Fitting a minibinder to a metal-binding protein from Bacillota

This site mixes oily and charged chemistry, with aromatic and aliphatic side chains lying among lysines, arginine and glutamates. A binder has to cover the nonpolar patches while leaving nearby charges either a partner or access to water. The target is a metal-binding protein from Bacillota, possibly a single domain of it, and the binder is a helical chain of 94 residues. Every structure and outcome here is computed, not measured.

Target sequence: MSGNSIRKDAVQTGCERNPHLSLSADAVRTERFENTVSVKEYMDKCVNVPEFLEYCKQCANYGTVWSCPPFDFDPEDYWKKYRSFHIVGMKIYLPEELLAGTYTKEERAEIFETILHPKKEELNQELFAMEKKYPGSVSVSGGSCQQCGKGNCARKEGLPCRFPEKMRHSVEALGGNVGLTVTKYLHQELQWIEEGKLPEYFMLVGGLLIP

Starting binder: MTEEEKEGARAAVRIARRRISAEELIELISEHAGSPAKDHMVDAVPFSQFLAMLGSEKATPEKKTLFHVSRLLNNFTISEIIDIIREEEEEEEQ

Predicted complex (target, then binder):
């Protein structure tokens, strides 16, 4: 849903613009890629729970956000409850005017969060709508749950999730290899971040697990 | 360093140490401290994108190790990282 013409014909006023003022989620161009595969094949090709669990331990969300590990269930059993995985990829282009700029580490982090946070919400809303169309299905997200805001998940206090009906696990938290998913099933490349360059785009991957 | 941060650093060290010795890791940490490459690798990437990069077919074992080195240097001092490397080395021997 992009009723926004802002990114196509919007002219930012004044020479005092900065990257944060010209960054609107509505102005950021996206492309969609989809594919459906059997859960059995996806698990065989792209799921490695032990490997990605170890990576997740590096994250501040480990043990502090309910959508993230450690879990009280085996992620492989989670996948096995379903027969099909409908993969949805969102290719999110950074505005061209940002690609030539020079940024501090903190400015780069702010730019990435400003772009990605609204797009995760957009994808999440679409996946929830898809759940309603397919009884018994459940969505998986690209990235951790954002429902309560950064740093505010009830897990930090040892309390049950405040919005269990909206909490979803990410592909990667369940051991899914997003990088490989992008190339093998969406036929796109994950752009490599090297040598101080901003990427031209991000790939955000989620999907729908269907009984 | 909080206990949560220390546990994250330990996890990164354990992963890097699967491929190289403690001494080799300390050398990489020392070599890349203050490096412009450290500032430009994975230092600002949201964690979900970091995981996608680690899973990429283009992530050679060497690149994966440097990703973990970069995240360690981005969040901790050299002294803190070396202490953790030594602690993890001692725990492996037990």
């Amino acid at each position: 849903m992009s009723g926004n013409s802002i990114r196509k014909d919007a002219v930012q006023t004044g020479c005092e613009r900065n990257p944060h003022l010209s960054l609107s989620a509505d102005a950021v161009r996206t492309e969609r890629f989809e594919n459906t595969v059997s859960v059995k094949e996806y698990m065989d090709k792209c799921v490695n729970v032990p490997e990605f669990l170890e990576y997740c331990k590096q994250c501040a969300n480990y043990g502090t956000v309910w959508s993230c590990p450690p879990f009280d269930f085996d992620p492989e059993d989670y996948w096995k409850k379903y027969r099909s995985f409908h993969i949805v990829g969102m290719k999110i282009y950074l505005p061209e005017e940002l690609l030539a700029g020079t940024y501090t580490k903190e400015e780069r982090a702010e730019i990435f969060e400003t772009i990605l946070h609204p797009k995760k919400e957009e994808l999440n809303q679409e996946l929830f709508a898809m759940e309603k169309k397919y009884p018994g299905s459940v969505s998986v997200s690209g990235g951790s749950c954002q429902q309560c805001g950064k740093g505010n998940c009830a897990r930090k206090e040892g309390l049950p999730c405040r919005f269990p009906e909206k909490m979803r696990h990410s592909v990667e938290a369940l051991g899914g290899n997003v990088g490989l998913t992008v190339t093998k099933y969406l036929h796109q490349e994950l752009q490599w971040i090297e040598e101080g360059k901003l990427p031209e785009y991000f790939m955000l991957v989620g999907g729908l697990l269907i009984p | 360093m909080t206990e949560e941060e220390k546990e994250g650093a330990r996890a990164a060290v354990r992963i890097a140490r699967r491929r190289i010795s403690a001494e080799e890791l300390i050398e990489l940490i020392s070599e890349h401290a203050g490096s412009p490459a450290k500032d430009h690798m994975v230092d600002a990437v949201p964690f979900s994108q970091f995981l996608a990069m680690l899973g990429s077919e283009k992530a050679t074992p060497e690149k994966k190790t440097l990703f973990h080195v970069s995240r360690l240097l981005n969040n901790f001092t050299i002294s803190e990282i070396i202490d953790i490397i030594r602690e993890e080395e001692e725990e492996e021997e037990q």

At the outset, binder helix 1 lies along target E54, Y55, K57 and Q58. A binder loop crosses target R108, F112 and I193, while helices 4 and 5 reach target Y55 and W192. Each trial makes one or more swaps in the working design, the best binder so far, and is compared with it.

The first trial, Q49→I in helix 4, is expected to leave affinity about the same. Isoleucine keeps the contact with target F202 but cannot repeat the glutamine's hydrogen bond to the target M203 backbone. That bond seems dispensable, or perhaps a new one from binder K58 to the target L190 backbone compensates. The working design keeps Q49.

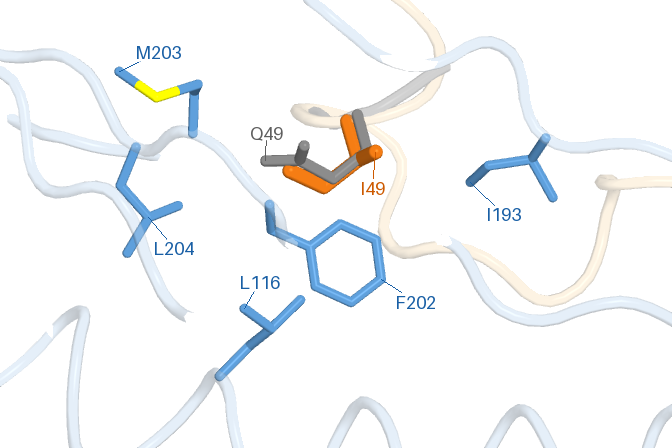
Q49→I near target F202 and M203, with the old side chain gray, the new one orange and target residues blue. Each close-up shows one of several predicted models, with close polar atoms joined by dashes; the text goes by what most predictions agree on, which may be fewer bonds.

A12→V in helix 1 is expected to reduce affinity. Both residues rest against target Q58, and binder R71 even gains a hydrogen bond to it, so the contacts do not explain the decline. Branched valine may suit this helical position less well, and alanine stays.

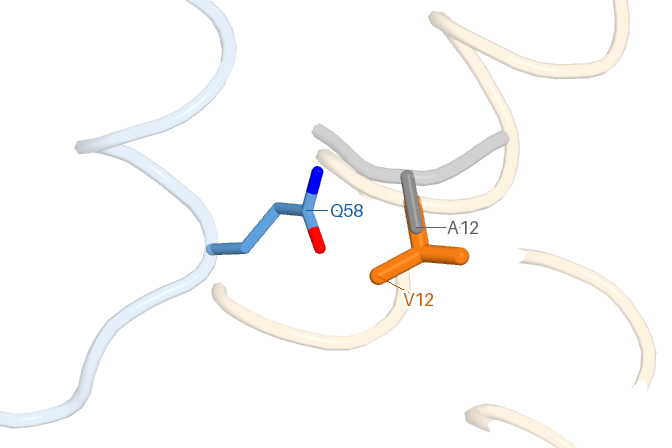
A12→V beside target Q58.

With A11→P/F47→Y/E57→Q, affinity is expected to fall sharply. Binder P11 still meets target K57, and Q57 still meets target L180 but loses the hydrogen bond to target T183. Binder Y47 bonds to the target Y55 backbone while leaving target C56. Proline may strain helix 1, though no swap can be blamed individually. All are discarded.

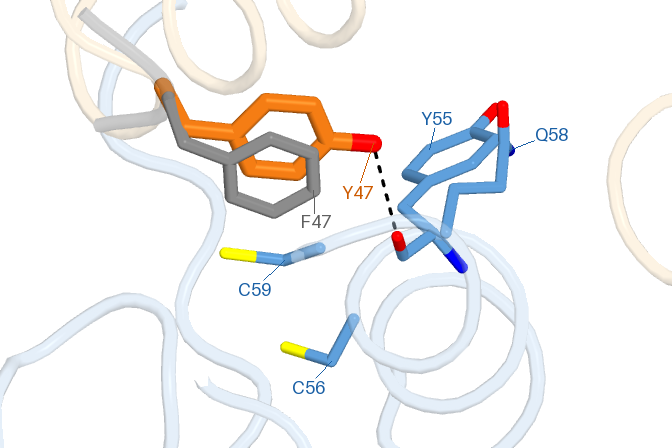
F47→Y among target Y55, C56, Q58 and C59.

E4→L, near the start of helix 1, is expected to enhance affinity. The glutamate only grazes target T64, whereas leucine settles against target Y62 and G63. Binder E7 also forms a salt bridge with target K57, and binder A11 reaches target E54. A nonpolar side chain against the tyrosine plausibly seats this end of the helix better. L4 joins the working design.

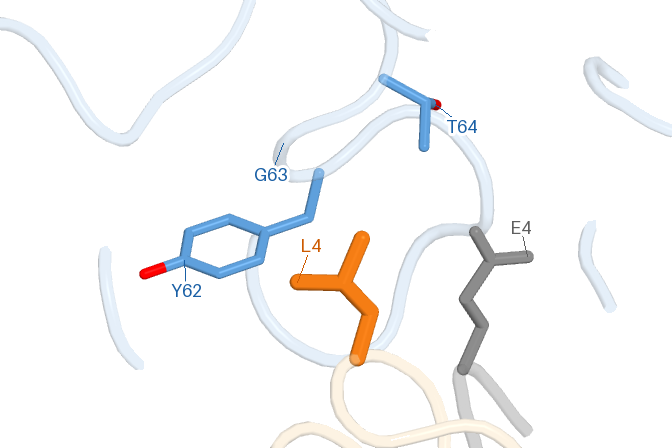
E4→L beside target Y62, G63 and T64.

The combination E7→R/R14→Q/F47→L is expected to reduce affinity. Binder position 7 gives up its salt bridge with target K57 and turns to target Y62, while Q14 drops the bridge that R14 makes with target E54. Binder L47 retains target C59 but no longer reaches Y55, C56 or Q58. Lost charge pairing and thinner packing could both contribute, and the set is rejected.

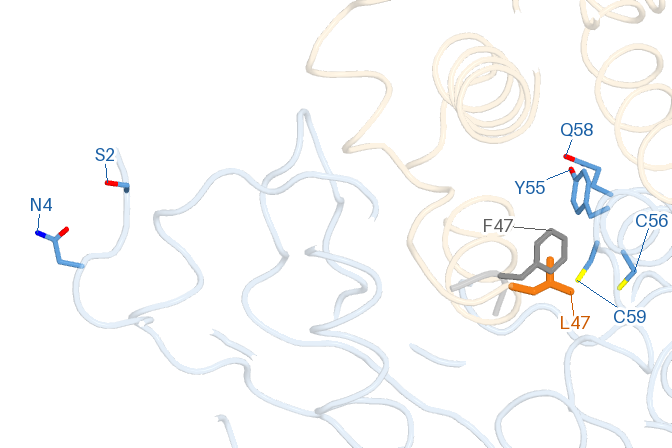
F47→L near target Y55, C56, Q58 and C59.

For S48→D in helix 4, expected affinity is essentially unchanged. Serine hardly reaches target E172. Aspartate forms a salt bridge with target K120 and touches target G143, but also brings its negative charge near E172, so attraction and repulsion may cancel. The swap is not adopted here.

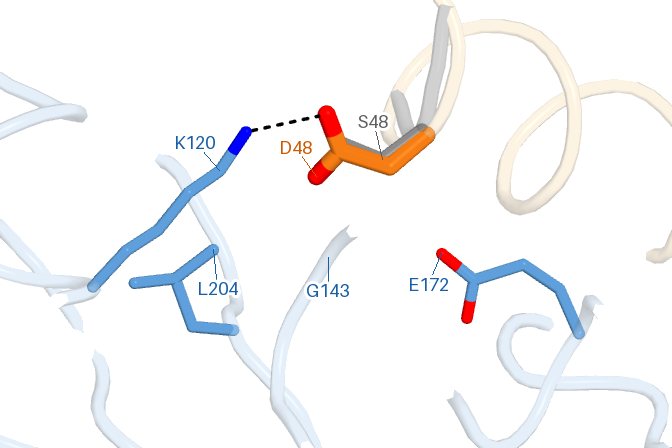
S48→D among target K120, G143 and E172.

M41→L/S48→D/L51→I is expected to enhance affinity. Binder L41 leaves target E195 and only brushes target I193 and G196. Binder D48 again pairs with target K120, now without the close approach to E172. Binder I51 keeps the leucine's contacts with target Y55 and E172 and adds target F52, a natural partner for a hydrophobic side chain. Since S48→D alone is neutral, the gain probably needs at least one of its companions. All three enter the working design.

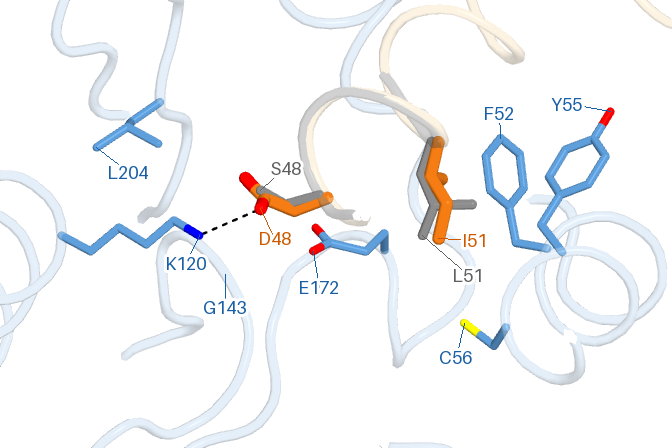
L51→I and S48→D with target F52, Y55, K120 and E172.

A large drop in affinity is expected from E7→D/A12→Q/A52→Q. In the working design, binder E7 touches target K57 and hydrogen-bonds to target Y62, but the shorter aspartate holds neither. Binder Q12 stays on target Q58, and Q52 adds target L190 and a bond to the target M203 backbone. Binder L4 and R14 also lose partners, suggesting that helix 1 loosens. None of the swaps is kept.

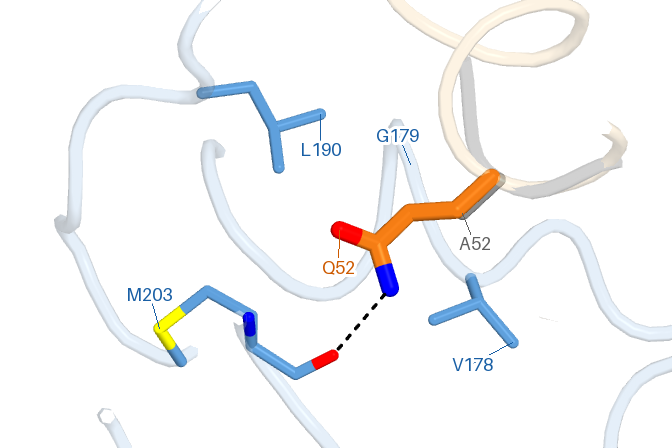
A52→Q near target V178, L190 and M203.

L4→P/E7→A/K58→D is expected to reduce affinity. Binder P4 loses target Y62, and A7 scarcely reaches target K57. Binder D58 hydrogen-bonds to target W192 but forfeits the lysine's salt bridge with target E189 and its bond to the target L190 backbone. Two separate regions lose contacts, so either could be responsible. The working design stands.

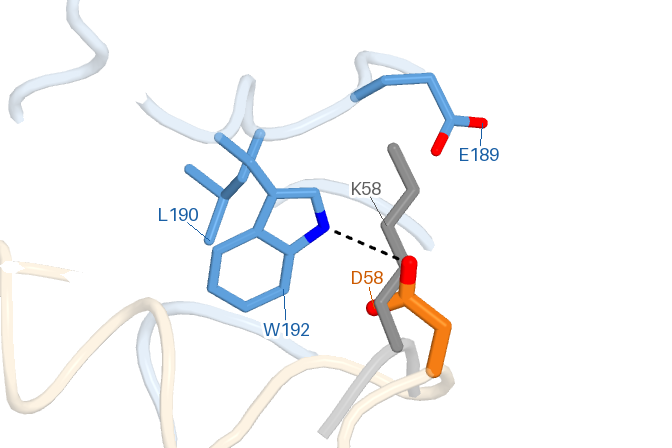
K58→D beside target E189, L190 and W192.

Under A12→H/R14→N/V45→W, affinity is expected to decline steeply. Binder H12 gains a hydrogen bond to target Q58, and W45 spreads from target I193 onto P199 and F202. However, N14 loses the bridge to target E54, which binder R18 takes up, and binder L4 and E7 let go of target Y62. The added contacts may come at the cost of helix 1's fit, and the swaps are dropped.

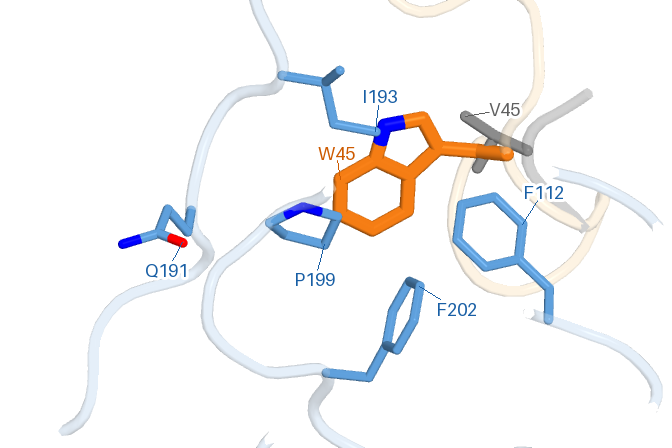
V45→W near target I193, P199 and F202.

R71→P in helix 5 is expected to reduce affinity greatly. Arginine donates a hydrogen bond to the target Q58 backbone, while the variant cannot be placed on the target with confidence. Proline cannot make that bond and lacks the backbone NH that a helix needs, so the binder's fold may suffer too. R71 remains.

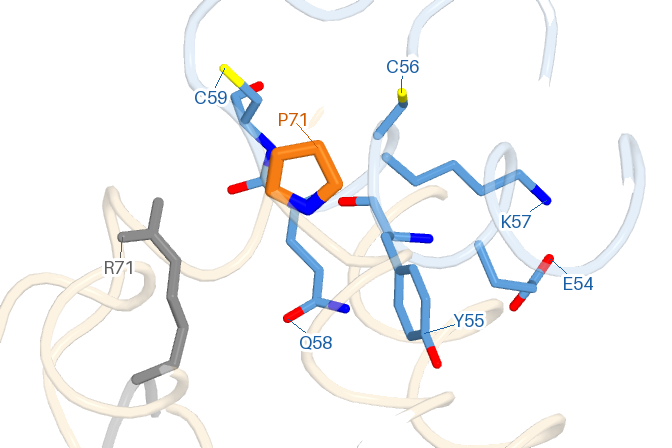
R71→P near target Q58, with the variant laid onto the earlier design's pose.

Lower affinity is expected for L54→Y in helix 4. Tyrosine lies against target Y55 as leucine does, gaining no new partner. Elsewhere, binder E7 loses its hydrogen bond to target Y62, and binder D43 its salt bridge with target R108. The larger ring may nudge the binder out of position, and leucine is retained.

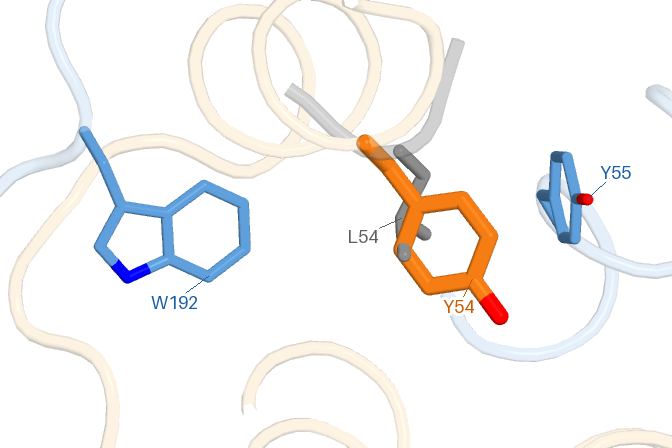
L54→Y with target Y55 and W192.

A12→V/L41→A/A44→D is expected to weaken affinity substantially. Binder V12 still meets target Q58, and A41 is as peripheral as the leucine it replaces. Binder D44 touches target K105 and A109 and pairs with target R108, but binder D43 loses its own bridge there, so the charge pair merely moves. Binder E7 also leaves target Y62. Valine is already unfavorable alone, but the other swaps' share is unknown. The set is discarded.

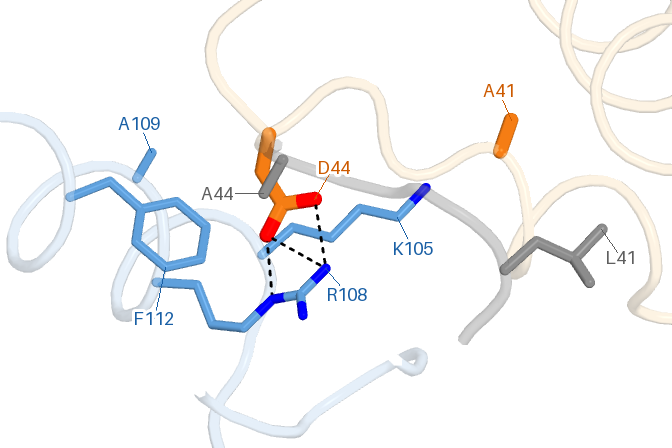
A44→D and L41→A near target K105, R108 and A109.

I51→F is expected to make little difference to affinity. Phenylalanine keeps target F52, Y55 and E172 and adds C56, while binder F47 loses its contact with target Y55. The pocket appears to accept a ring, but neighboring hydrophobic residues may compete for the same surface. I51 stays.

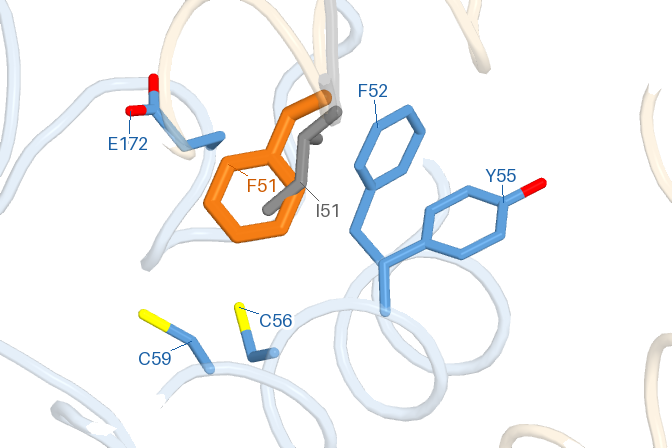
I51→F among target F52, Y55, C56 and E172.

R14→P/E57→D/A59→G is expected to reduce affinity severely. Beforehand, binder R14 pairs with target E54, binder E57 lies on target L180, and binder A59 touches target W192. The variant has no reliable modelled placement, so its contacts cannot be read. Proline inside helix 1 and a flexible glycine in the loop are both plausible causes. None is carried forward.

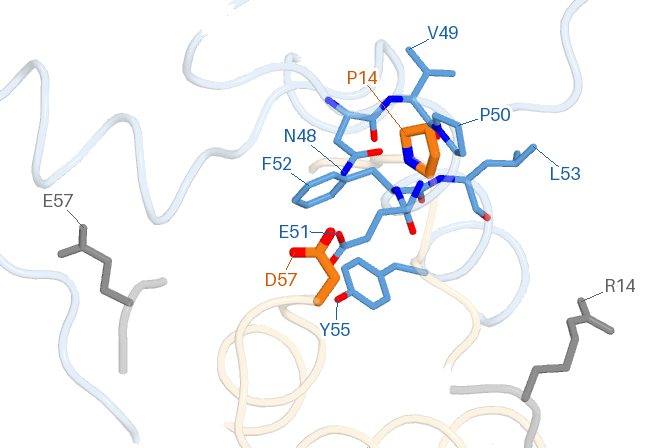
R14→P and E57→D near target E51, F52 and Y55, with the variant laid onto the earlier design's pose.

For H68→W in helix 5, a large loss of affinity is expected. Histidine sits against target Y55 and hydrogen-bonds to target Q58. Tryptophan touches both but makes no such bond, and binder E7 loses target Y62. This spot seems to suit a compact polar ring, so H68 is kept.

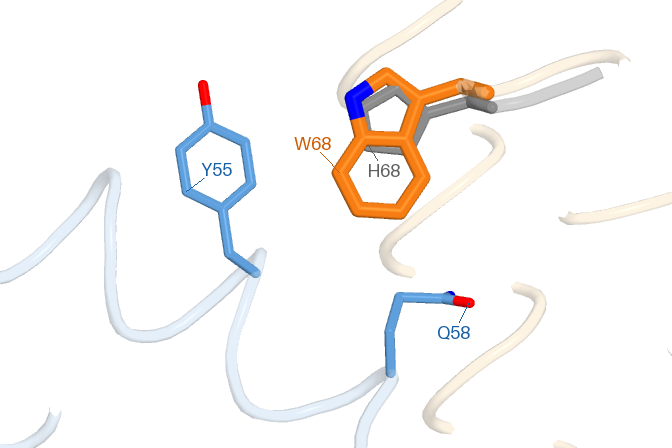
H68→W beside target Y55 and Q58.

G8→Q in helix 1 is expected to reduce affinity. Glycine just skims target K57 and Q58. Glutamine makes fuller contact with Q58, but binder L4 and E7 both lose target Y62. The added side chain may prop the helix away from the surface, and glycine stays.

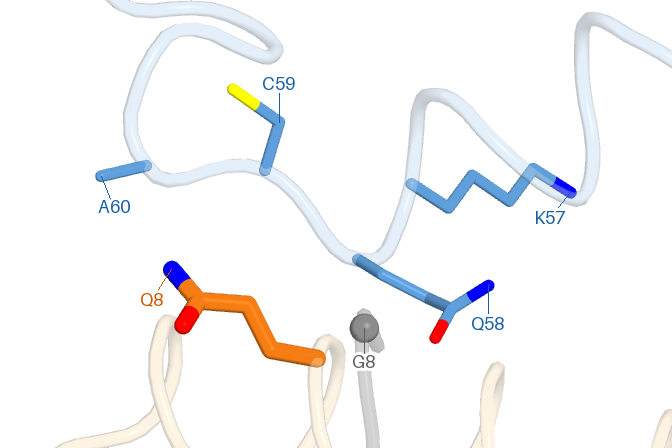
G8→Q near target K57 and Q58.

The best design overall carries E4→L/M41→L/S48→D/L51→I. It has a confidently modelled interface and is expected to bind more tightly than the starting binder.

Final binder: MTELEKEGARAAVRIARRRISAEELIELISEHAGSPAKDHLVDAVPFDQFIAMLGSEKATPEKKTLFHVSRLLNNFTISEIIDIIREEEEEEEQ

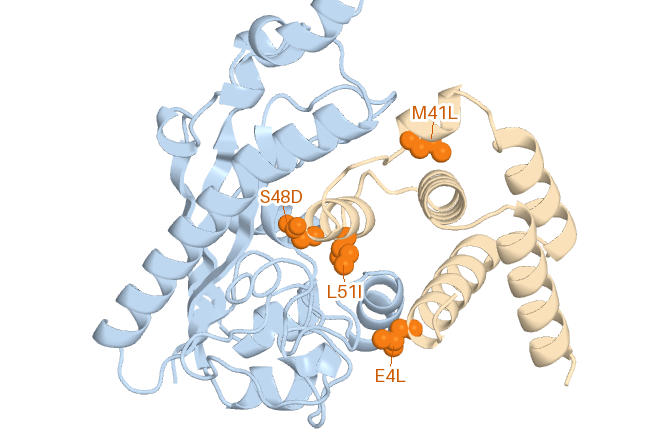
The final complex, with the target pale blue, the binder pale orange and side chains that differ from the start as orange spheres.

The predictions favor a binder whose helix 1 lies close to the target. That means leucine at position 4 against target Y62, and small residues at 8 and 12 beside target Q58. Binder E7 reaching target K57 and Y62, and binder R14 pairing with target E54, also look worth keeping, although they are only ever replaced alongside other swaps.

At the center, the predictions favor hydrophobic cover around target Y55 from binder F47, L54 and position 51, where isoleucine and phenylalanine do about equally well. Binder H68 and R71 supply hydrogen bonds to target Q58. Binder V45, P46, M53 and F67 cover target F112, L116, W192 and I193, though none is tested alone. Charge pairs link binder D43, D48 and K58 to target R108, K120 and E189, but adding the D48 pair brings no expected gain by itself.

The predictions disfavor proline within the binder's helices, extra bulk at positions 8, 12, 54 and 68, and swaps that gain a local contact while drawing helix 1 away from target Y62.